Scientist: A loop phenylalanine of Cas2, the CRISPR-associated endoribonuclease of Streptococcus mutans serotype c, sits among greasy side chains of this antibody Fv.

The target is: MRMILMFDMPTDTAEERKAYRKFRKFLLSEGFIMHQFSVYSKLLLNNSANTAMIARLKENNPKKGNITLLTVTEKQFARMIYLNGERDTSIANSDSRLVFLGEAFPDET

The starting Fv is: VH: QVQLVQSGAEVKKPGSSVKVSCKASGGSFIKYASHWVRQAPGQGLEWMGGIAPMFEMIDYNQRFKGRVTITADESTSTAYMELSSLRSEDTAVYYCARSPLFPPDVDGFQYWGQGTLVTVSS VL: DIVMTQTPLSLSVTPGQPASISCRSSQSLLGLFGINKLHWYLQKPGQSPQLLIYFASNRFSGVPDRFSGSGSGTDFTLKISRVEAEDVGVYYCMQLILLRATFGQGTKLEIK

The two are predicted to dock like this:
Amino acid sequence: MRMILMFDMPTDTAEERKAYRKFRKFLLSEGFIMHQFSVYSKLLLNNSANTAMIARLKENNPKKGNITLLTVTEKQFARMIYLNGERDTSIANSDSRLVFLGEAFPDET
Amino acid sequence: QVQLVQSGAEVKKPGSSVKVSCKASGGSFIKYASHWVRQAPGQGLEWMGGIAPMFEMIDYNQRFKGRVTITADESTSTAYMELSSLRSEDTAVYYCARSPLFPPDVDGFQYWGQGTLVTVSS
Amino acid sequence: DIVMTQTPLSLSVTPGQPASISCRSSQSLLGLFGINKLHWYLQKPGQSPQLLIYFASNRFSGVPDRFSGSGSGTDFTLKISRVEAEDVGVYYCMQLILLRATFGQGTKLEIK
């Protein structure tokens, strides 16, 4: 199973930015992988893990903005249709895609 | 609408440091990542690093790691790049650029500064 | 790091004729949702670079429709259907994944 989290929250005030950063830190500590600045994912073992993760997300909800969760099976994810990113291979069925995105985690100063 | 204005040209000696500023006007500073790109005379574009203050994220080109420090000041809408231990090979035009963080309808470096010439000579 | 390779490095084109520039990446640039993280820039003589194409095939605002981008994964192409005098400059492909970017070597376009 794979949970996709889309995180759209107002960032116009310092308080809003602090809340955003706190929730982002929580996602990373729970093992979510950042794919885009607003898009995260996590592989989940089973439906029990999905239910537990949803409960933790609700408990840590910043109460502002839009946080959208979509949990799909790997088979459902493999059926993803790309309208403008043409591929003639089984890209959506490959777990190796996430490994490449994980390697793009920049955090050096 | 959005404009990036960089600090003026600099002449430096080998072994010194340079700090280039990039002030943004118009639009929201926090909703973009700031990037630094250099171009040596007659050469191509080379990405040096980027900063996304919203996420407290910084990334550097490995070639410059240890010599480049990128910072941002949200209160003045200004990004900075400092290059230390200058060599003659660091003579280049240094550009700042911005890419959007939210939402990803358009991506890439949409806005560029005018460039800052840094000359390193004895 | 991802290596970006452009061919040709130089192009001389008669006005009104087509031009084609290739860009190849050492790794696939397809993101999670099948979006190619590849962008094209034009740097006109004496100017800063400007964005032409984002996500491999989308023209940026104000870019003429004679410019088109195509390709996926590791192989990408920028085409100019009818080259005009104002198209002179150096064209760069760039990958951008989160904060990290890599440029190709550039392709210099000249008019005969």

What holds them together?

Colleague: Every structure and outcome here is predicted, and none is measured. That phenylalanine, Phe37, touches H:Phe55, H:Met57, H:Leu101, L:Leu98 and L:Leu99, while Asp12, Arg17 and Arg21 form salt bridges with the heavy chain. H: and L: mark the heavy and light chains, and target residues have no prefix. Numbering is sequential along each chain.

Scientist: Are tryptophan in place of H:Pro53 and leucine in place of H:Met54 likely to make the binder stickier?

Colleague: No, predicted binding is about unchanged, so the start remains the running best. Both original CDR-H2 residues hydrogen-bond to Arg21 through their backbones, and the methionine lies against Thr11, Arg17 and Tyr20. The candidate cannot be placed reliably, so contacts don't explain the tie.

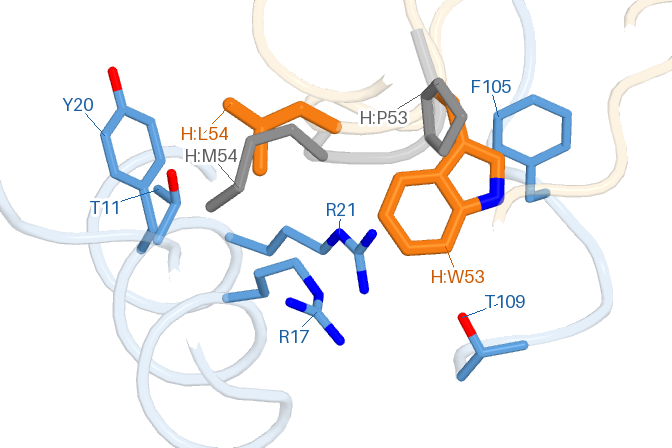
Tryptophan in place of H:Pro53 and leucine in place of H:Met54 are shown with Arg17, Tyr20 and Arg21, with old side chains gray, new ones orange and target residues blue. The close-ups each come from a single predicted structure, whose polar contacts are dashed; the text goes by what most predictions agree on, which may be fewer bonds.

Scientist: Would leucine in place of both H:Pro104 and L:Phe33 tighten or loosen the grip?

Colleague: Loosen it, the prediction says. The CDR-H3 proline has no lasting contact, while the CDR-L1 phenylalanine rests on strand residues Ile4 and Val39. Losing either rigidity or aromatic surface might hurt, but the new pose is uncertain.

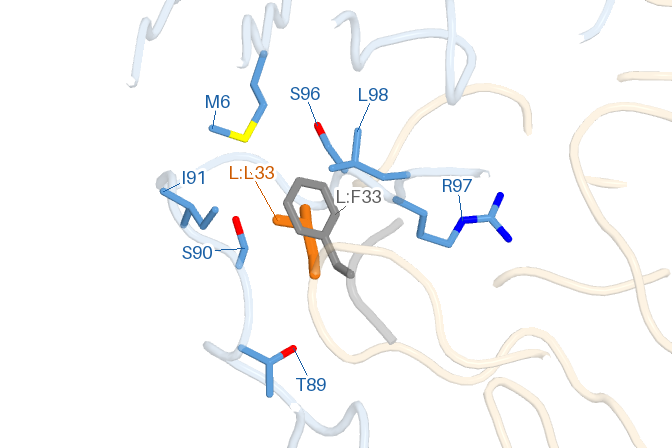
Leucine in place of L:Phe33 is shown with target residues including Met6, Ile91 and Arg97.

Scientist: Would a candidate with serine in place of H:Ile30 and arginine in place of H:Lys31 be preferred over the running best?

Colleague: Yes, it is predicted to bind better and becomes the running best. In CDR-H1, serine keeps isoleucine's contact with Arg17 and adds hydrogen bonds to Thr11's side chain and backbone. Arginine trades lysine's Asp12 salt bridge for one with Asp8, and hydrogen-bonds to Thr11 and the Met9 backbone. This polar stretch seems to suit multiple hydrogen-bond donors, though the pose also shifts and neither mutation is isolated.

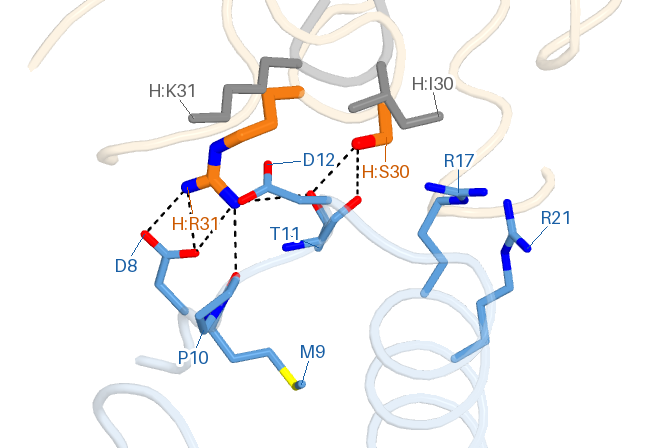
Serine in place of H:Ile30 and arginine in place of H:Lys31 are shown with Asp8, Met9, Thr11 and Asp12.

Scientist: Does affinity rise or fall with isoleucine in place of H:Ala52, proline in place of H:Leu101, leucine in place of H:Pro104 and asparagine in place of L:Leu98?

Colleague: Predicted affinity falls sharply. In the running best, H:Pro104 meets Val39 and the other three touch Phe37. Disrupting that hydrophobic cluster is a plausible cause, but four mutations and no dependable pose leave the blame unassigned.

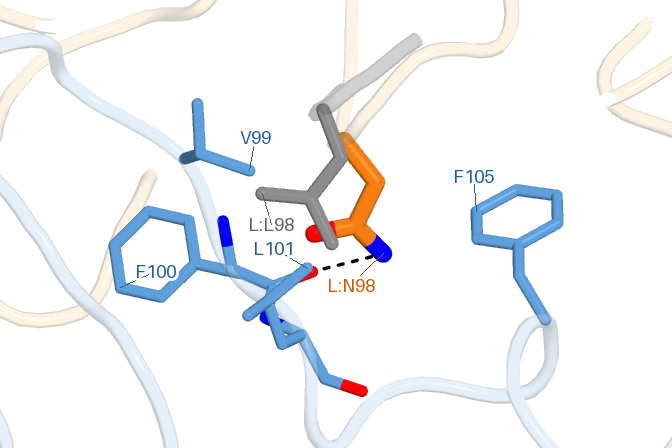
Asparagine in place of L:Leu98 is shown with Val99, Phe100 and Phe105, with the old binder overlaid on the new pose.

Scientist: Are glutamate in place of L:Gly31 and tryptophan in place of L:Phe33 likely to make it stickier?

Colleague: No, it is expected to be less sticky. Glycine grazes Asp88, and glutamate only brushes His35, Gln36, Tyr82 and Val99. Tryptophan settles on Met6 and Met80, whereas phenylalanine makes only glancing contacts. But the binder shifts, losing the H:Arg31 bond to Thr11 and the framework H:Glu74 salt bridge to Arg21, which may outweigh the added packing.

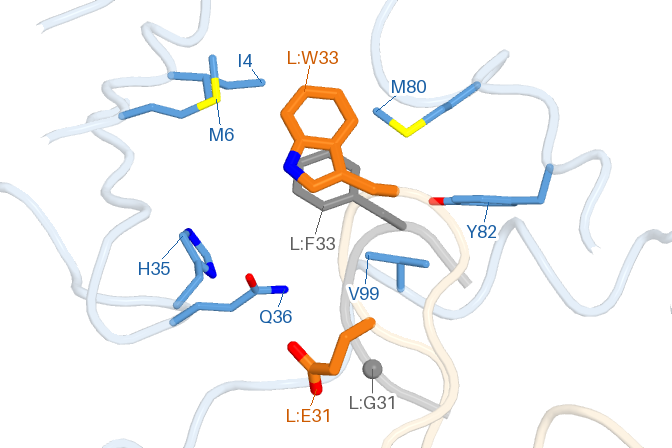
Glutamate in place of L:Gly31 and tryptophan in place of L:Phe33 are shown with Met6, His35, Met80 and Tyr82.

Scientist: Would lysine in place of H:Arg31 and glycine in place of H:Pro104 tighten or loosen the grip?

Colleague: Loosen it greatly, by prediction. The mutations remove the arginine that links Asp8, Met9 and Thr11, and the proline on Val39. Lysine offers fewer hydrogen bonds and glycine makes a loop floppier, but without a trustworthy pose these reasons are guesses.

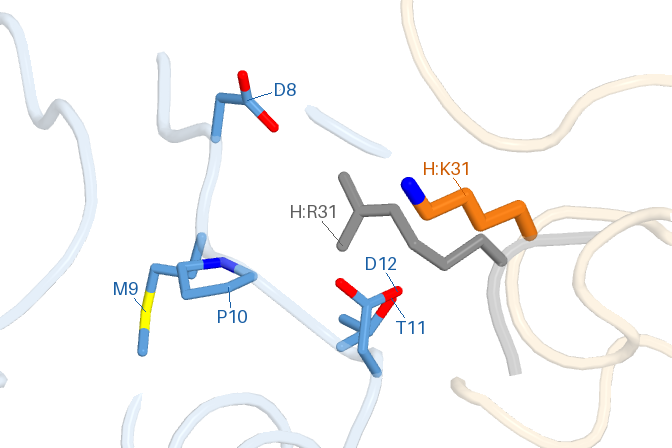
Lysine in place of H:Arg31 is shown with Asp8, Met9, Thr11 and Asp12.

Scientist: Would methionine in place of L:Phe33 and glutamine in place of L:Gly34 be preferred?

Colleague: No, neither design is predicted to bind better, so the running best stays. Methionine gives up phenylalanine's faint contacts, while glutamine replaces a brush with Tyr82 by a hydrogen bond to Asn84. Heavy-chain hydrogen bonds to Thr11, Arg21 and Arg24 are lost as the pose moves, perhaps cancelling that gain.

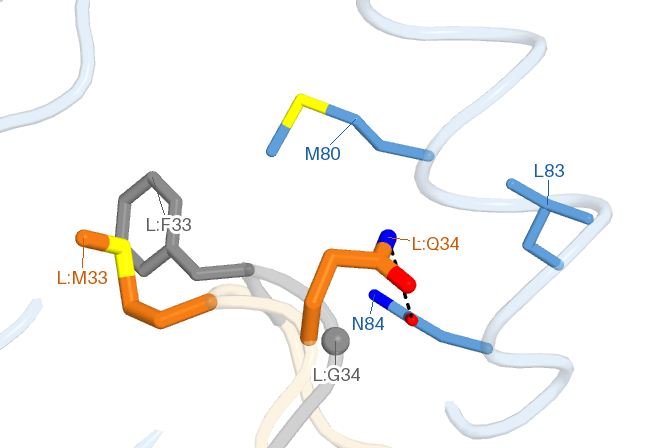
Methionine in place of L:Phe33 and glutamine in place of L:Gly34 are shown with Met80, Leu83 and Asn84, with the old binder overlaid on the new pose.

Scientist: Explain whether arginine in place of both H:Pro104 and L:Lys37 gains or loses affinity.

Colleague: It loses predicted affinity. H:Arg104 exchanges packing on Val39 for a salt bridge with Glu103, and L:Arg37 exchanges packing on Gln36 for one with Asp88. Meanwhile H:Ser30 and H:Arg31 each lose a hydrogen bond to Thr11, so the new charge pairs may come at the expense of a better pose.

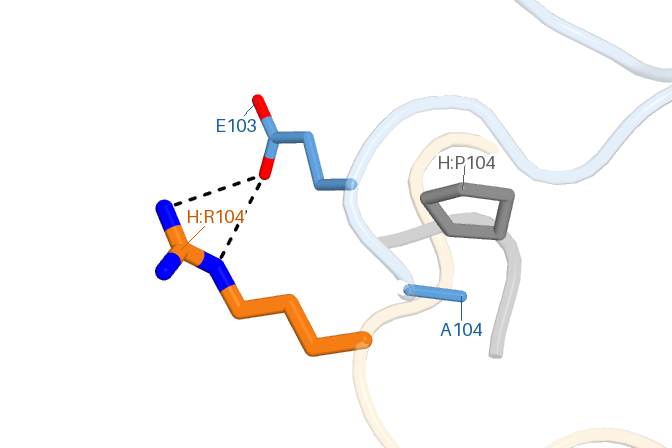
Arginine in place of H:Pro104 is shown with Glu103 and Ala104, with the old binder overlaid on the new pose.

Scientist: Are leucine in place of H:Pro53 and alanine in place of H:Phe55 likely to make it stickier?

Colleague: No, it is predicted to be less sticky. Their backbone hydrogen bonds to Arg21 and Arg24 survive. Alanine still touches Arg24 and Phe37 but lacks the ring's reach to Tyr20 and Met34, and CDR-H3 loses contacts with Ser38 and Val39. Either mutation could be responsible.

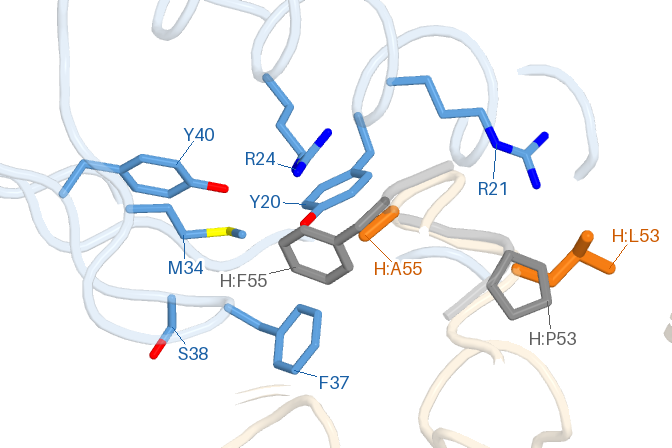
Leucine in place of H:Pro53 and alanine in place of H:Phe55 are shown with Tyr20, Arg21, Arg24 and Phe37.

Scientist: Would methionine in place of L:Gly34 and tryptophan in place of L:Leu98 tighten or loosen the grip?

Colleague: Neither, as modelled, so they are not kept. Methionine merely grazes Leu83 instead of Tyr82. In CDR-L3, tryptophan retains leucine's contacts with Met34, Gln36 and Phe37 and adds His35, Glu103 and Phe105. Possibly offsetting this, CDR-H2 loses several contacts and H:Glu56 approaches the like-charged Glu108.

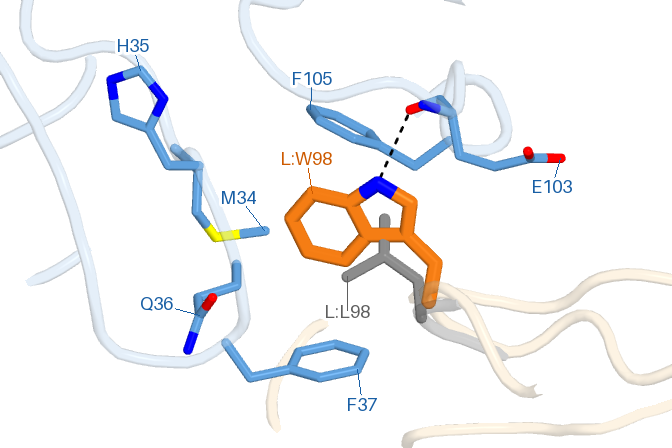
Tryptophan in place of L:Leu98 is shown with Met34, Phe37, Glu103 and Phe105, with the old binder overlaid on the new pose.

Scientist: Would alanine in place of H:Leu101 and phenylalanine in place of L:Gly34 be preferred over the running best?

Colleague: No, computed binding is about equal, and the running best stands. Phenylalanine reaches Met80, Asn84, Arg97 and the target's Leu98, well beyond glycine's range. Alanine only skims Phe37, where leucine sits snugly, so gain and loss may balance.

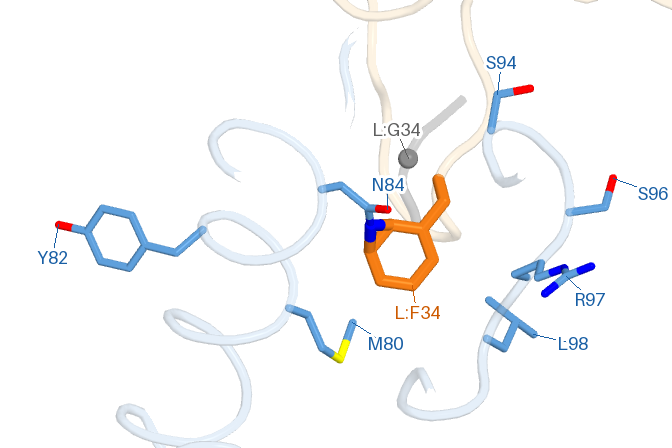
Phenylalanine in place of L:Gly34 is shown with the target's Met80, Asn84, Arg97 and Leu98.

Scientist: Does a candidate with leucine in place of H:Met54 and alanine in place of H:Phe55 gain or lose affinity?

Colleague: It gains predicted affinity and becomes the running best. Leucine keeps Thr11, Arg17, Tyr20 and the backbone bond to Arg21, but no longer packs against that arginine. Alanine again gives up Tyr20 and Met34. In the shifted pose, H:Glu56 meets Arg21, H:Met57 meets Arg24 and H:Phe102 meets Phe37, although H:Pro104 leaves Val39. A more compact loop may let its neighbours settle in. Neither mutation brings a gain in its earlier pairing with tryptophan or leucine in place of H:Pro53, so context appears to matter.

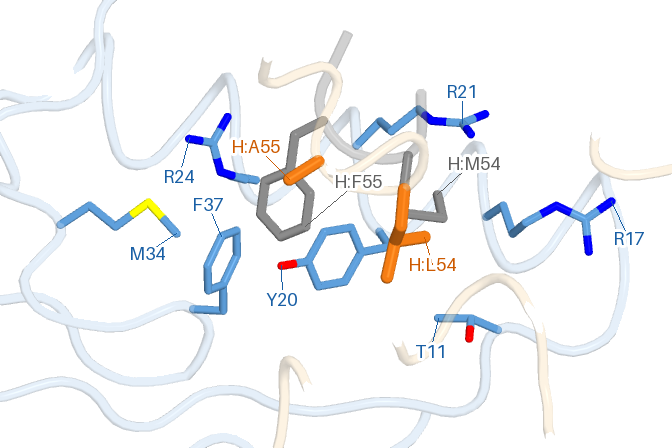
Leucine in place of H:Met54 and alanine in place of H:Phe55 are shown with Tyr20, Arg21, Arg24 and Phe37.

Scientist: Are valine in place of H:Pro53 and glutamine in place of L:Asn36 likely to make it stickier?

Colleague: No, predicted binding is about the same, and the running best holds. Valine preserves the backbone bond to Arg21, and glutamine just brushes Arg97, whereas asparagine has no stable partner. Neither seems to add much.

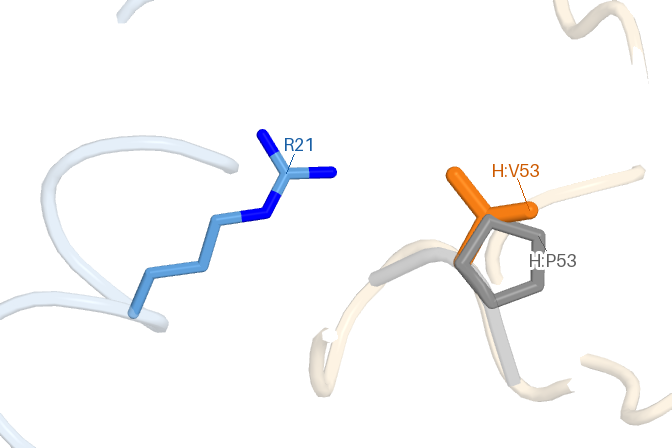
Valine in place of H:Pro53 is shown with Arg21, with the old binder overlaid on the new pose.

Scientist: Would valine in place of H:Pro53, alanine in place of H:Pro100, glutamate in place of H:Asp107 and glutamine in place of L:Asn36 tighten or loosen the grip?

Colleague: Tighten it slightly, by prediction, and all four are kept. Valine holds the Arg21 backbone bond, and the longer glutamate newly grazes Gln36. The other two positions have no lasting contact before or after. Given the previous tie, the two CDR-H3 mutations may help in this setting, but the contacts don't show why.

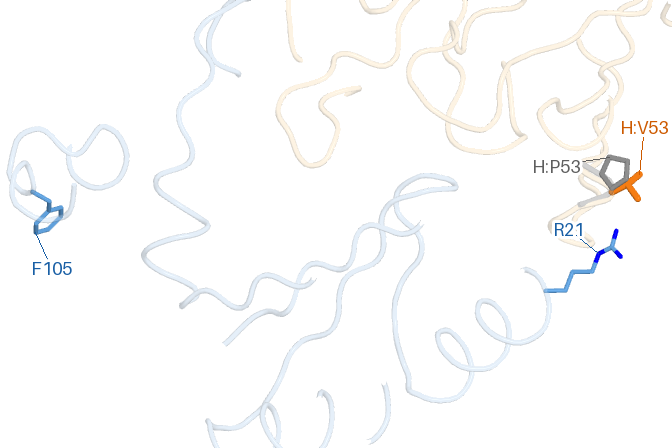
Valine in place of H:Pro53 is shown with Arg21 and Phe105.

Scientist: Which design is best overall?

Colleague: That last candidate. It is predicted to bind far better than the start, with moderate confidence in its interface. It carries H:Ser30, H:Arg31, H:Val53, H:Leu54, H:Ala55, H:Ala100, H:Glu107 and L:Gln36.

Its sequence is: VH: QVQLVQSGAEVKKPGSSVKVSCKASGGSFSRYASHWVRQAPGQGLEWMGGIAVLAEMIDYNQRFKGRVTITADESTSTAYMELSSLRSEDTAVYYCARSALFPPDVEGFQYWGQGTLVTVSS VL: DIVMTQTPLSLSVTPGQPASISCRSSQSLLGLFGIQKLHWYLQKPGQSPQLLIYFASNRFSGVPDRFSGSGSGTDFTLKISRVEAEDVGVYYCMQLILLRATFGQGTKLEIK

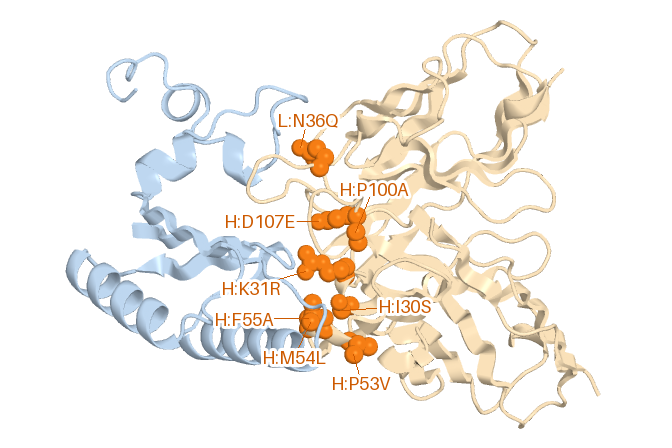
The whole final complex is shown with the target pale blue, the binder pale orange and side chains that differ from the start as orange spheres.

Scientist: So what does this target want from a binder?

Colleague: The predictions favor hydrogen-bonding side chains, H:Ser30 and H:Arg31, facing Asp8, Met9 and Thr11. They favor compact, nonpolar H:Leu54 and H:Ala55 together along the helix, with the CDR-H2 backbone bonding to Arg21 and Arg24, and acidic H:Glu74 pairing with Arg17 and Arg21. Around Phe37 they favor a hydrophobic cradle that includes H:Ala52, H:Met57, H:Leu101, H:Phe102, L:Leu98 and L:Leu99.

They argue against adding bulk or charge to the light-chain loops at the cost of heavy-chain hydrogen bonds. They also suggest leaving H:Pro104 alone, perhaps for loop shape, since every candidate replacing it fares worse, though always alongside other mutations.